The target is the toxin module of a bacterial RelE/StbE family toxin-antitoxin system.

Target sequence: MPQIVFTATALRDLERLREFLRSKNPPAAQRAASAIINTIRKLESYPDIGRPIDDNDFSFRELLIDFGDTGYLAMYQYDGGERLTVLCIRHQKEAGY

Starting binder: NLAQLQEFMSIILDIYKDEEAAEILENAPGENAEDKMKALKDYAERTGNKEFKELYEKMKDLYDRMPDDVKKRAKILWGLD

Computed backbone of the complex, before any changes:
């Protein structure tokens, strides 16, 4: 099972997303955090569930995190080794990330 | 320190493998880190789960060693503030 590592960018994305949602809807912020964590931790067991996003390098994948009407997208890299790297996290309605 | 935040997230991911512990993180009385840590400590003692107690001690030791600016970021990542 690969070890999940967050980049500096992914950590700041999480911080930004939590602060934004908490300012808009505090009860939903707790549920969103749980959805994000529970979905991402599944990558330890199922590292290939994300959709490939690069035609030239299939190690780059996108994970859909279901939450309410929208949700989040986590971009990650996994090449079959012992490490899986979460590269960034975005709300689905952020422009075309 | 980036490494401390990365280790903290790894510990959070492991805590969420225990459904009751995850619920404690979401629903502990109060919203500060001390209240949540106390609730997790009480859970570890109540159940006698040795593996979880080790996880809790690892988390607490890491958090206590963080500089104040890193603690602020860890609180945000944990949903405290």
């Amino acid at each position: 099972m690969p070890q999940i590592v967050f980049t500096a960018t992914a950590l700041r994305d999480l911080e930004r997303l939590r602060e934004f949602l908490r300012s808009k809807n505090p009860p939903a912020a707790q549920r969103a955090a749980s959805a994000i964590i529970n979905t991402i931790r599944k990558l330890e067991s199922y590292p290939d569930i994300g959709r490939p996003i690069d035609d030239n390098d299939f190690s780059f994948r996108e994970l859909l995190i279901d939450f309410g009407d929208t949700g989040y997208l986590a971009m990650y890299q996994y090449d079959g080794g012992e490490r899986l790297t979460v590269l960034c996290i975005r709300h689905q309605k952020e422009a075309g990330y | 320190n980036l490494a401390q935040l990365q280790e903290f997230m790894s510990i959070i991911l492991d805590i969420y493998k225990d459904e009751e512990a995850a619920e404690i993180l979401e629903n502990a009385p109060g919203e500060n880190a001390e209240d949540k840590m106390k609730a997790l400590k009480d859970y570890a003692e109540r159940t006698g789960n040795k593996e979880f107690k080790e996880l809790y001690e690892k988390m607490k030791d890491l958090y206590d060693r963080m500089p104040d600016d890193v603690k602020k970021r860890a609180k945000i990542l944990w949903g405290l503030d």

All structures and effects here come from comparing predicted complexes, and none has been measured.

The first candidate is Ala28Gly + Trp78Leu. In the starting binder, Ala28 lies in a loop with no lasting target contact, and Trp78, in helix 5, only grazes the target's Arg18. Computed binding goes up, and this design becomes the current lead. Neither new residue adds a contact, but the binder's Met9 now reaches the target's Leu11 and Leu14, and its Glu26 meets the target's Arg31. The gain may come indirectly, from a change in how the binder sits.

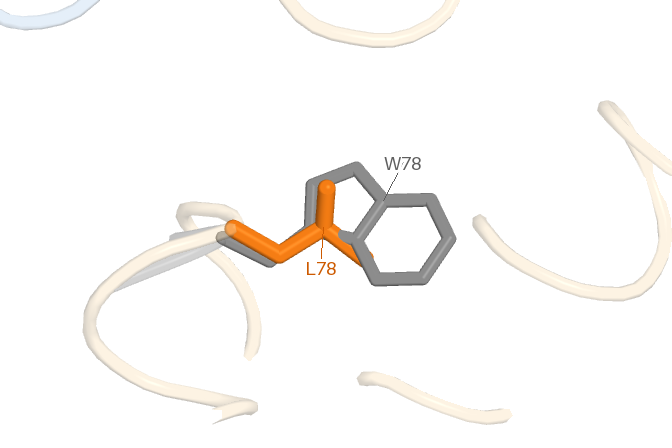
Trp78Leu, with the old side chain gray and the new one orange; target residues, blue in these close-ups, are too distant to appear. These views use one predicted model apiece and draw its polar contacts as dashes; the description keeps to bonds found in a majority of the models.

Next comes Glu26Leu + Lys36Ser + Ile76Lys. Glu26 rests against the target's Arg31 and Ser34, and Lys36 brushes its Gln30. Ile76 lies across the target's Glu15, Arg18 and Glu19, with a backbone hydrogen bond to Arg18. The calculation disfavors this candidate. Of those partners Lys76 keeps only Glu19, while Leu26 shifts to Gln30 and Arg31 and Ser36 loses touch. A positive side chain may be unwelcome beside Arg18, though any of the three mutations could contribute.

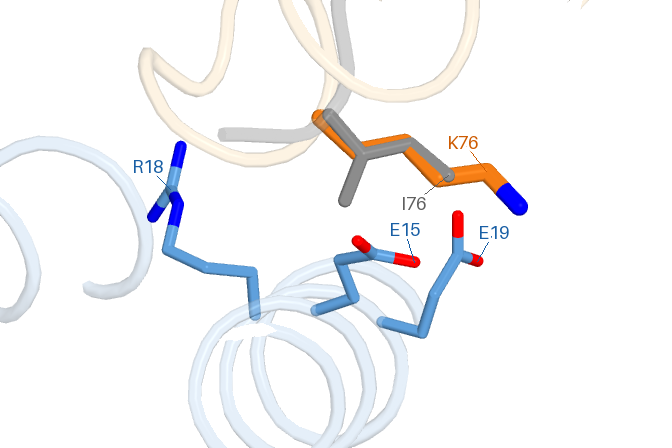
Ile76Lys beside the target's Glu15, Arg18 and Glu19.

In Leu77Tyr + Gly79Ala + Asp81Glu, the binder's tail changes. Leu77 sits against the target's Leu14 and Glu15, Gly79 makes a backbone hydrogen bond to its Arg18, and Asp81 skims its Arg22. Computed binding is essentially unchanged, so the current lead stays. Tyr77 adds the target's Leu11 and a hydrogen bond to Glu15, and the other two behave as before. Losses elsewhere, including binder Met9 against target Leu14, may cancel the gains.

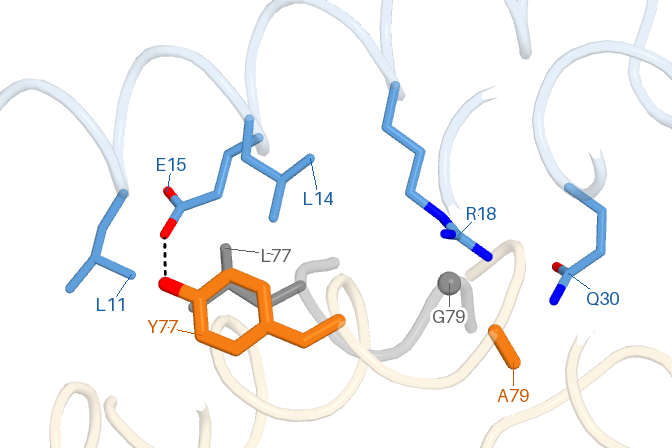
Leu77Tyr and Gly79Ala with the target's Leu11, Leu14, Glu15, Arg18 and Gln30.

Gln6Asp + Ile76Glu + Leu78Phe alters both ends of the binder. Gln6, in helix 1, hydrogen-bonds to the backbone of the target's strand residue Phe6, Ile76 covers the target's Glu15, Arg18 and Glu19, and Leu78 hardly reaches Arg18. This candidate underperforms badly in silico. Asp6 keeps the strand bond, Glu76 brings like charge near Glu15, and Phe78 gains a backbone bond to the target's Gln30. Binder Met9 and Leu13 lose nonpolar contacts, but no single mutation can be blamed.

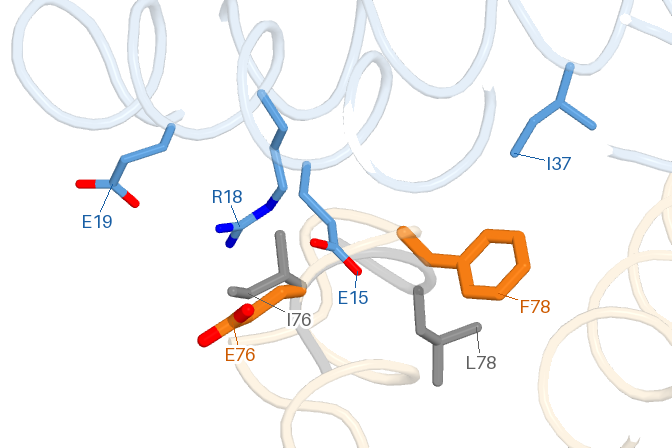
Ile76Glu and Leu78Phe with the target's Glu15, Arg18, Glu19 and Ile37.

Arg73Gln + Leu77Val changes neighboring turns of helix 5. Arg73 forms a salt bridge with the target's Glu15 and leans on its Arg12 despite their like charges, while Leu77 meets its Leu14 and Glu15. The candidate is predicted to bind much more weakly. Gln73 offers Glu15 only a hydrogen bond, and the shorter Val77 makes no lasting contact. Losing a charge pair and a hydrophobic anchor together probably loosens this helix.

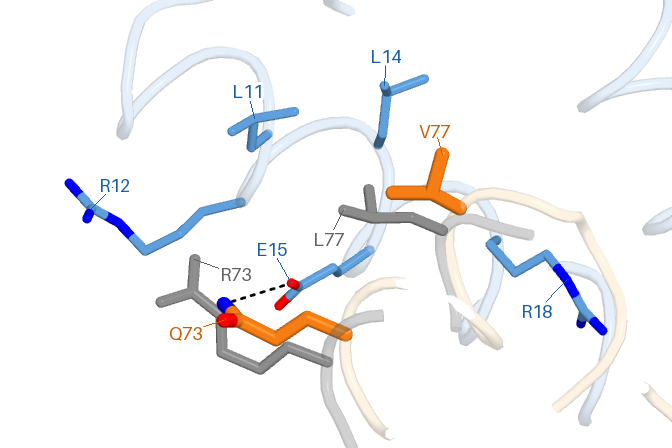
Arg73Gln and Leu77Val facing the target's Leu11, Arg12, Leu14, Glu15 and Arg18.

Consider Lys17Thr + Leu25Lys + Ile76Leu. Lys17 forms a salt bridge with the target's Glu44, Leu25 lightly touches its Gln30, and Ile76 spans its Glu15, Arg18 and Glu19. Computed binding falls steeply. The binder can no longer be placed reliably, so its new contacts are unknown. Threonine cannot supply the salt bridge, which is one plausible cause.

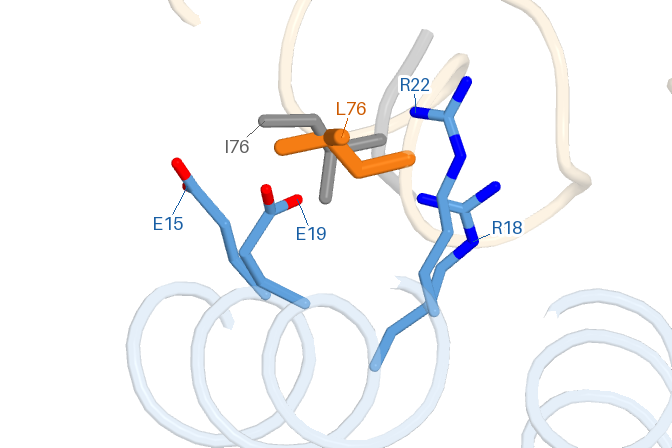
Ile76Leu near the target's Glu15, Arg18, Glu19 and Arg22.

Another candidate carries Leu2Pro + Glu26Asp + Ile76Thr. Leu2 contacts the target's Ala8, Glu26 its Arg31 and Ser34, and Ile76 the same patch around Arg18. It underperforms the current lead in silico. Pro2 leaves Ala8, and Thr76 loses Arg18. Asp26 gains a hydrogen bond to Ser34, but the binder's Tyr16 loses its hold on that serine. The new bond apparently does not repay these losses.

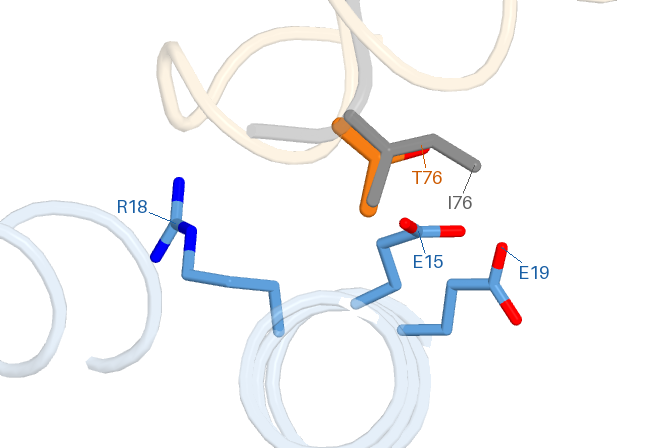
Ile76Thr with the target's Glu15, Arg18 and Glu19.

With Leu25Val + Gly30Ala + Arg73Thr, the residues replaced are two that just brush the target's Gln30 and the arginine paired with its Glu15. The calculation strongly disfavors the result and yields no dependable binding position. Removing the Arg73 salt bridge is again a suspect, although changes to helix 2 and the loop glycine could also strain the binder's fold.

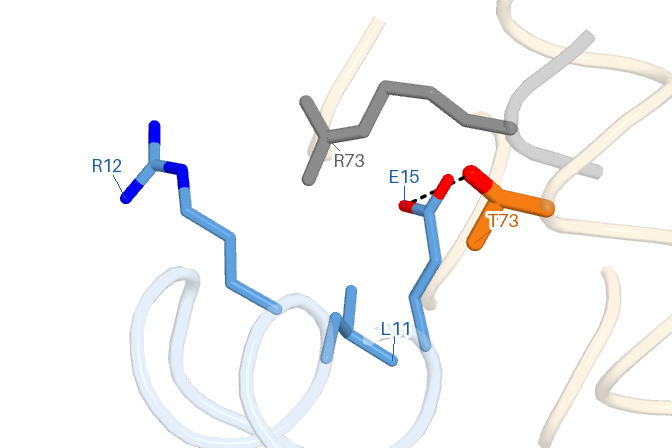
Arg73Thr opposite the target's Leu11, Arg12 and Glu15.

Gln6Met + Tyr16Asn stays within helix 1. Gln6 bonds to the backbone of the target's Phe6, and Tyr16 lies against its Ser34 and Ile37, hydrogen-bonding to the serine. Predicted binding is far weaker, and the arrangement of the complex becomes uncertain. Methionine lacks glutamine's amide, and asparagine lacks tyrosine's broad ring, so both ends of this helix may lose their grip.

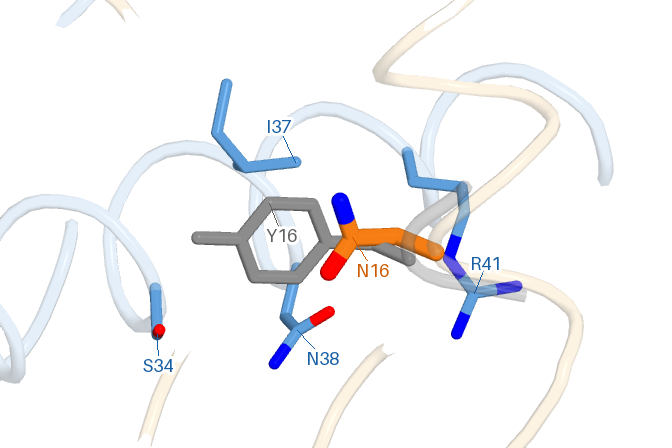
Tyr16Asn with the target's Ser34, Ile37, Asn38 and Arg41.

Now take Gln6Tyr + Leu25Ala + Glu26Gln. Gln6 supplies the bond to the target's strand, Leu25 grazes its Gln30, and Glu26 touches its Arg31 and Ser34. Computed binding drops sharply, with no trustworthy placement to inspect. A bulky ring may fit poorly where an amide met the backbone, or trimming Leu25 may unsettle helix 2.

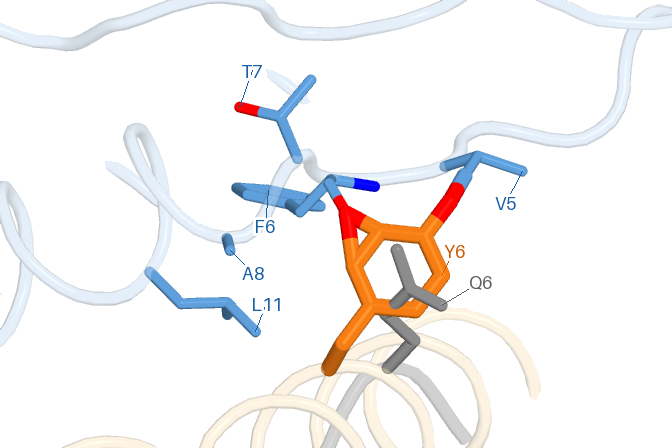
Gln6Tyr alongside the target's Val5, Phe6, Thr7, Ala8 and Leu11.

Tyr16Phe + Arg73Ala + Ile76Glu replaces the tyrosine on the target's Ser34 and Ile37, the arginine bridging to its Glu15, and the isoleucine over its Arg18. This design is predicted to bind far more weakly. Phe16 preserves the packing but has no hydroxyl for Ser34, and Ala73 scarcely reaches Glu15. Glu76 sits near that same acid, whose charge the binder's Arg73 no longer offsets, which may compound the loss.

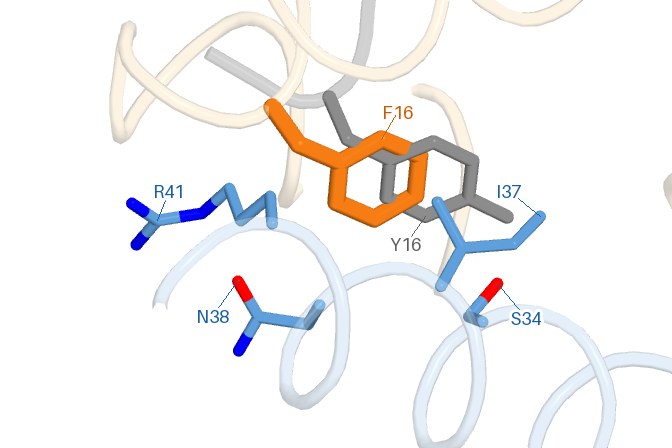
Tyr16Phe with the target's Ser34, Ile37, Asn38 and Arg41.

In Ile24Leu + Thr47Ser + Ile76Glu, the first two positions, in helices 2 and 3, have no steady contact with the target, while Ile76 lies over its Glu15, Arg18 and Glu19. The candidate outperforms the current lead in silico and replaces it. Glu76 rests against Arg18, an opposite charge, while remaining near Glu15. Binder Leu13 gains the target's Arg41, and Leu25 makes a backbone bond to its Gln30. Ile76Glu has appeared in two much poorer candidates, so its companions evidently matter, and Leu24 or Ser47 may help through the fold.

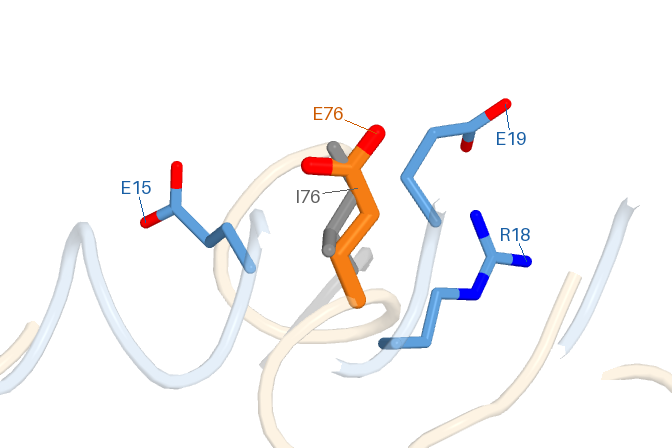
Ile76Glu among the target's Glu15, Arg18 and Glu19.

Lys36Tyr + Leu77Trp + Leu80Trp introduces three aromatic rings. In the current lead, Lys36 skims the target's Gln30, Leu77 nestles against its Leu11, Leu14 and Glu15, and Leu80 touches Gln30 and makes a backbone bond to its Arg18. Computed binding goes down a long way, and no reliable complex emerges. Tyrosine was tolerated at 77, but two tryptophans may overcrowd this surface.

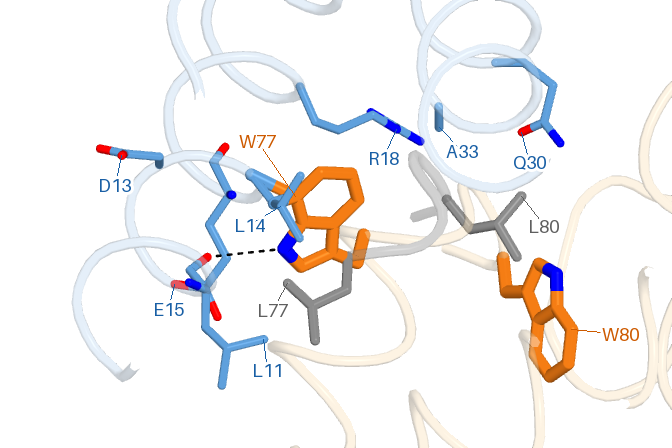
Leu77Trp and Leu80Trp with the target's Leu11, Asp13, Leu14, Glu15, Arg18, Gln30 and Ala33.

Lys17Glu + Leu77Phe + Leu80Asp replaces the partner of the target's Glu44 and the same two leucines, by its Leu14 and Gln30. The calculation heavily disfavors it and leaves the binder's position unresolved. Glu17 would turn attraction to Glu44 into repulsion, and Asp80 puts charge where a leucine packed. Phe77 seems a less likely cause, given the earlier tyrosine.

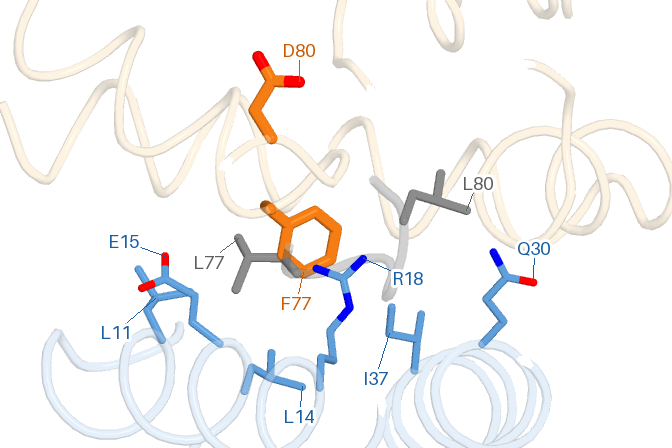
Leu77Phe and Leu80Asp with the target's Leu11, Leu14, Glu15, Arg18, Gln30 and Ile37.

Gln6Asn + Met59Leu shortens the side chain bonded to the target's Phe6 backbone and changes a helix 4 residue with no lasting target contact. Predicted binding weakens. Asn6 keeps the bond, yet binder residues 25 and 26 lose their backbone bonds to the target's Gln30, and Asp81 loses a salt bridge to its Arg18. The shorter amide may pull the binder out of position, though Leu59 could also act through the fold.

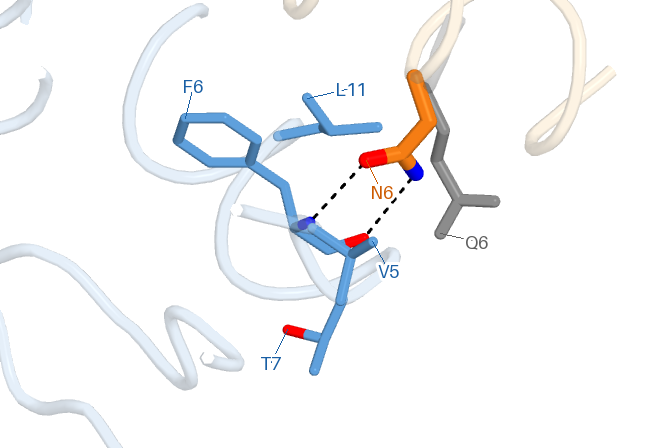
Gln6Asn beside the target's Val5, Phe6, Thr7 and Leu11.

The next candidate is Glu26Ala + Asn32Thr + Met37Phe. Glu26 touches the target's Arg31 and Ser34 and makes a backbone bond to its Gln30, while binder Asn32 and Met37 have no persistent target contact. It is predicted to bind more tightly and becomes the current lead. Ala26 keeps only the backbone bond, and binder Asp81 trades salt bridges with the target's Arg18 and Arg22 for a backbone bond to Arg18. These contacts do not explain the gain. Alanine's preference for helices or better internal packing by Phe37 might.

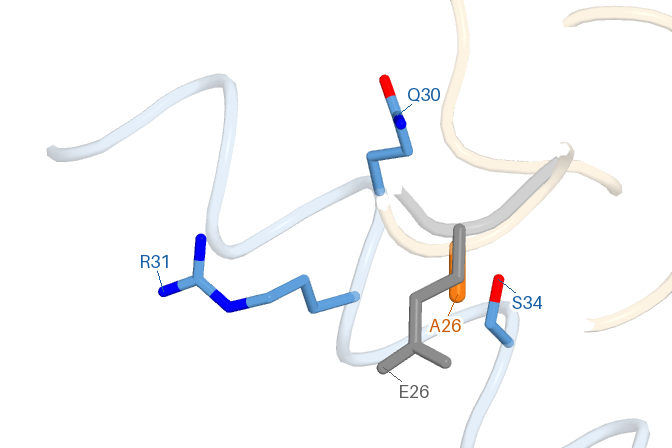
Glu26Ala near the target's Gln30, Arg31 and Ser34.

Lys17Gln + Lys36His changes the lysine paired with the target's Glu44 and the one brushing its Gln30. Computed binding goes down. His36 remains marginal, while Gln17 replaces the salt bridge with a hydrogen bond. A neutral partner probably holds Glu44 less well, consistent with the losses in both earlier candidates lacking Lys17.

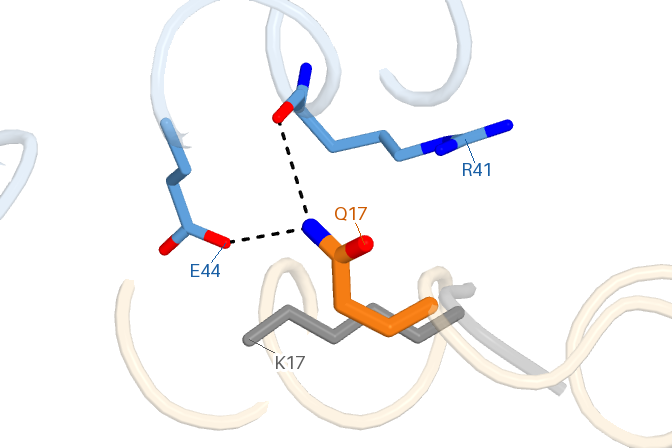
Lys17Gln with the target's Arg41 and Glu44.

Arg73Leu + Glu76His replaces two charges on helix 5. Arg73 pairs with the target's Glu15, and in the current lead Glu76 forms a salt bridge with its Arg18. The candidate underperforms by a wide margin in silico. Leu73 hardly meets Glu15, His76 lies against Glu15 and leaves Arg18, and binder Leu80 loses its contacts. The two complementary charge pairs probably help seat both the helix and the tail.

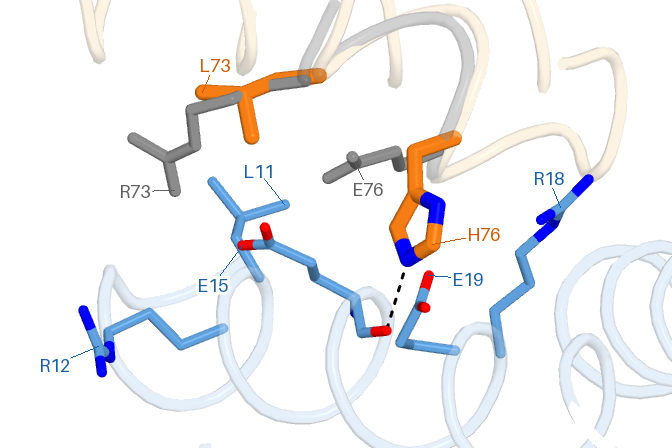
Arg73Leu and Glu76His with the target's Leu11, Arg12, Glu15, Arg18 and Glu19.

The best design is therefore the current lead, which combines Ala28Gly + Trp78Leu, Ile24Leu + Thr47Ser + Ile76Glu, and Glu26Ala + Asn32Thr + Met37Phe. It is predicted to bind far more tightly than the starting binder, with a confidently modelled interface.

Final binder: NLAQLQEFMSIILDIYKDEEAAELLANGPGETAEDKFKALKDYAERSGNKEFKELYEKMKDLYDRMPDDVKKRAKELLGLD

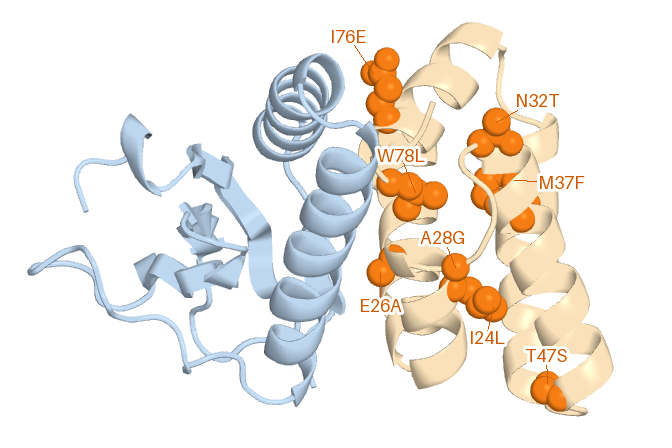
The final complex, with the target pale blue, the binder pale orange and side chains that differ from the start as orange spheres.

For this target, the predictions favor a binder anchored by two helices, although no mutation was tested alone. On helix 1, nonpolar Leu2, Met9, Ile12 and Leu13 cover the target's Ala8, Phe6, Ile4 and Ile37. Position 6 favors glutamine for the bond to the Phe6 backbone, position 16 a tyrosine with its ring on Ile37 and a hydrogen bond to Ser34, and position 17 a positive charge for Glu44.

On helix 5, the predictions favor arginine at 73 for the target's Glu15 and leucine at 77, or possibly tyrosine, for its Leu11 and Leu14. Glutamate at 76 can pair with the target's Arg18, though its benefit depends on context. Backbone bonds from binder residues 25 and 26 to the target's Gln30, and from 80 and 81 to its Arg18, complete the interface, with Leu80 also resting on Gln30.

The calculation disfavors every candidate that replaces the binder's Gln6, Tyr16, Lys17 or Arg73, as well as those with valine at 77 or tryptophans at both 77 and 80. Extra contacts alone do not ensure better predicted binding, and each favored candidate includes changes at positions that make no steady contact with the target.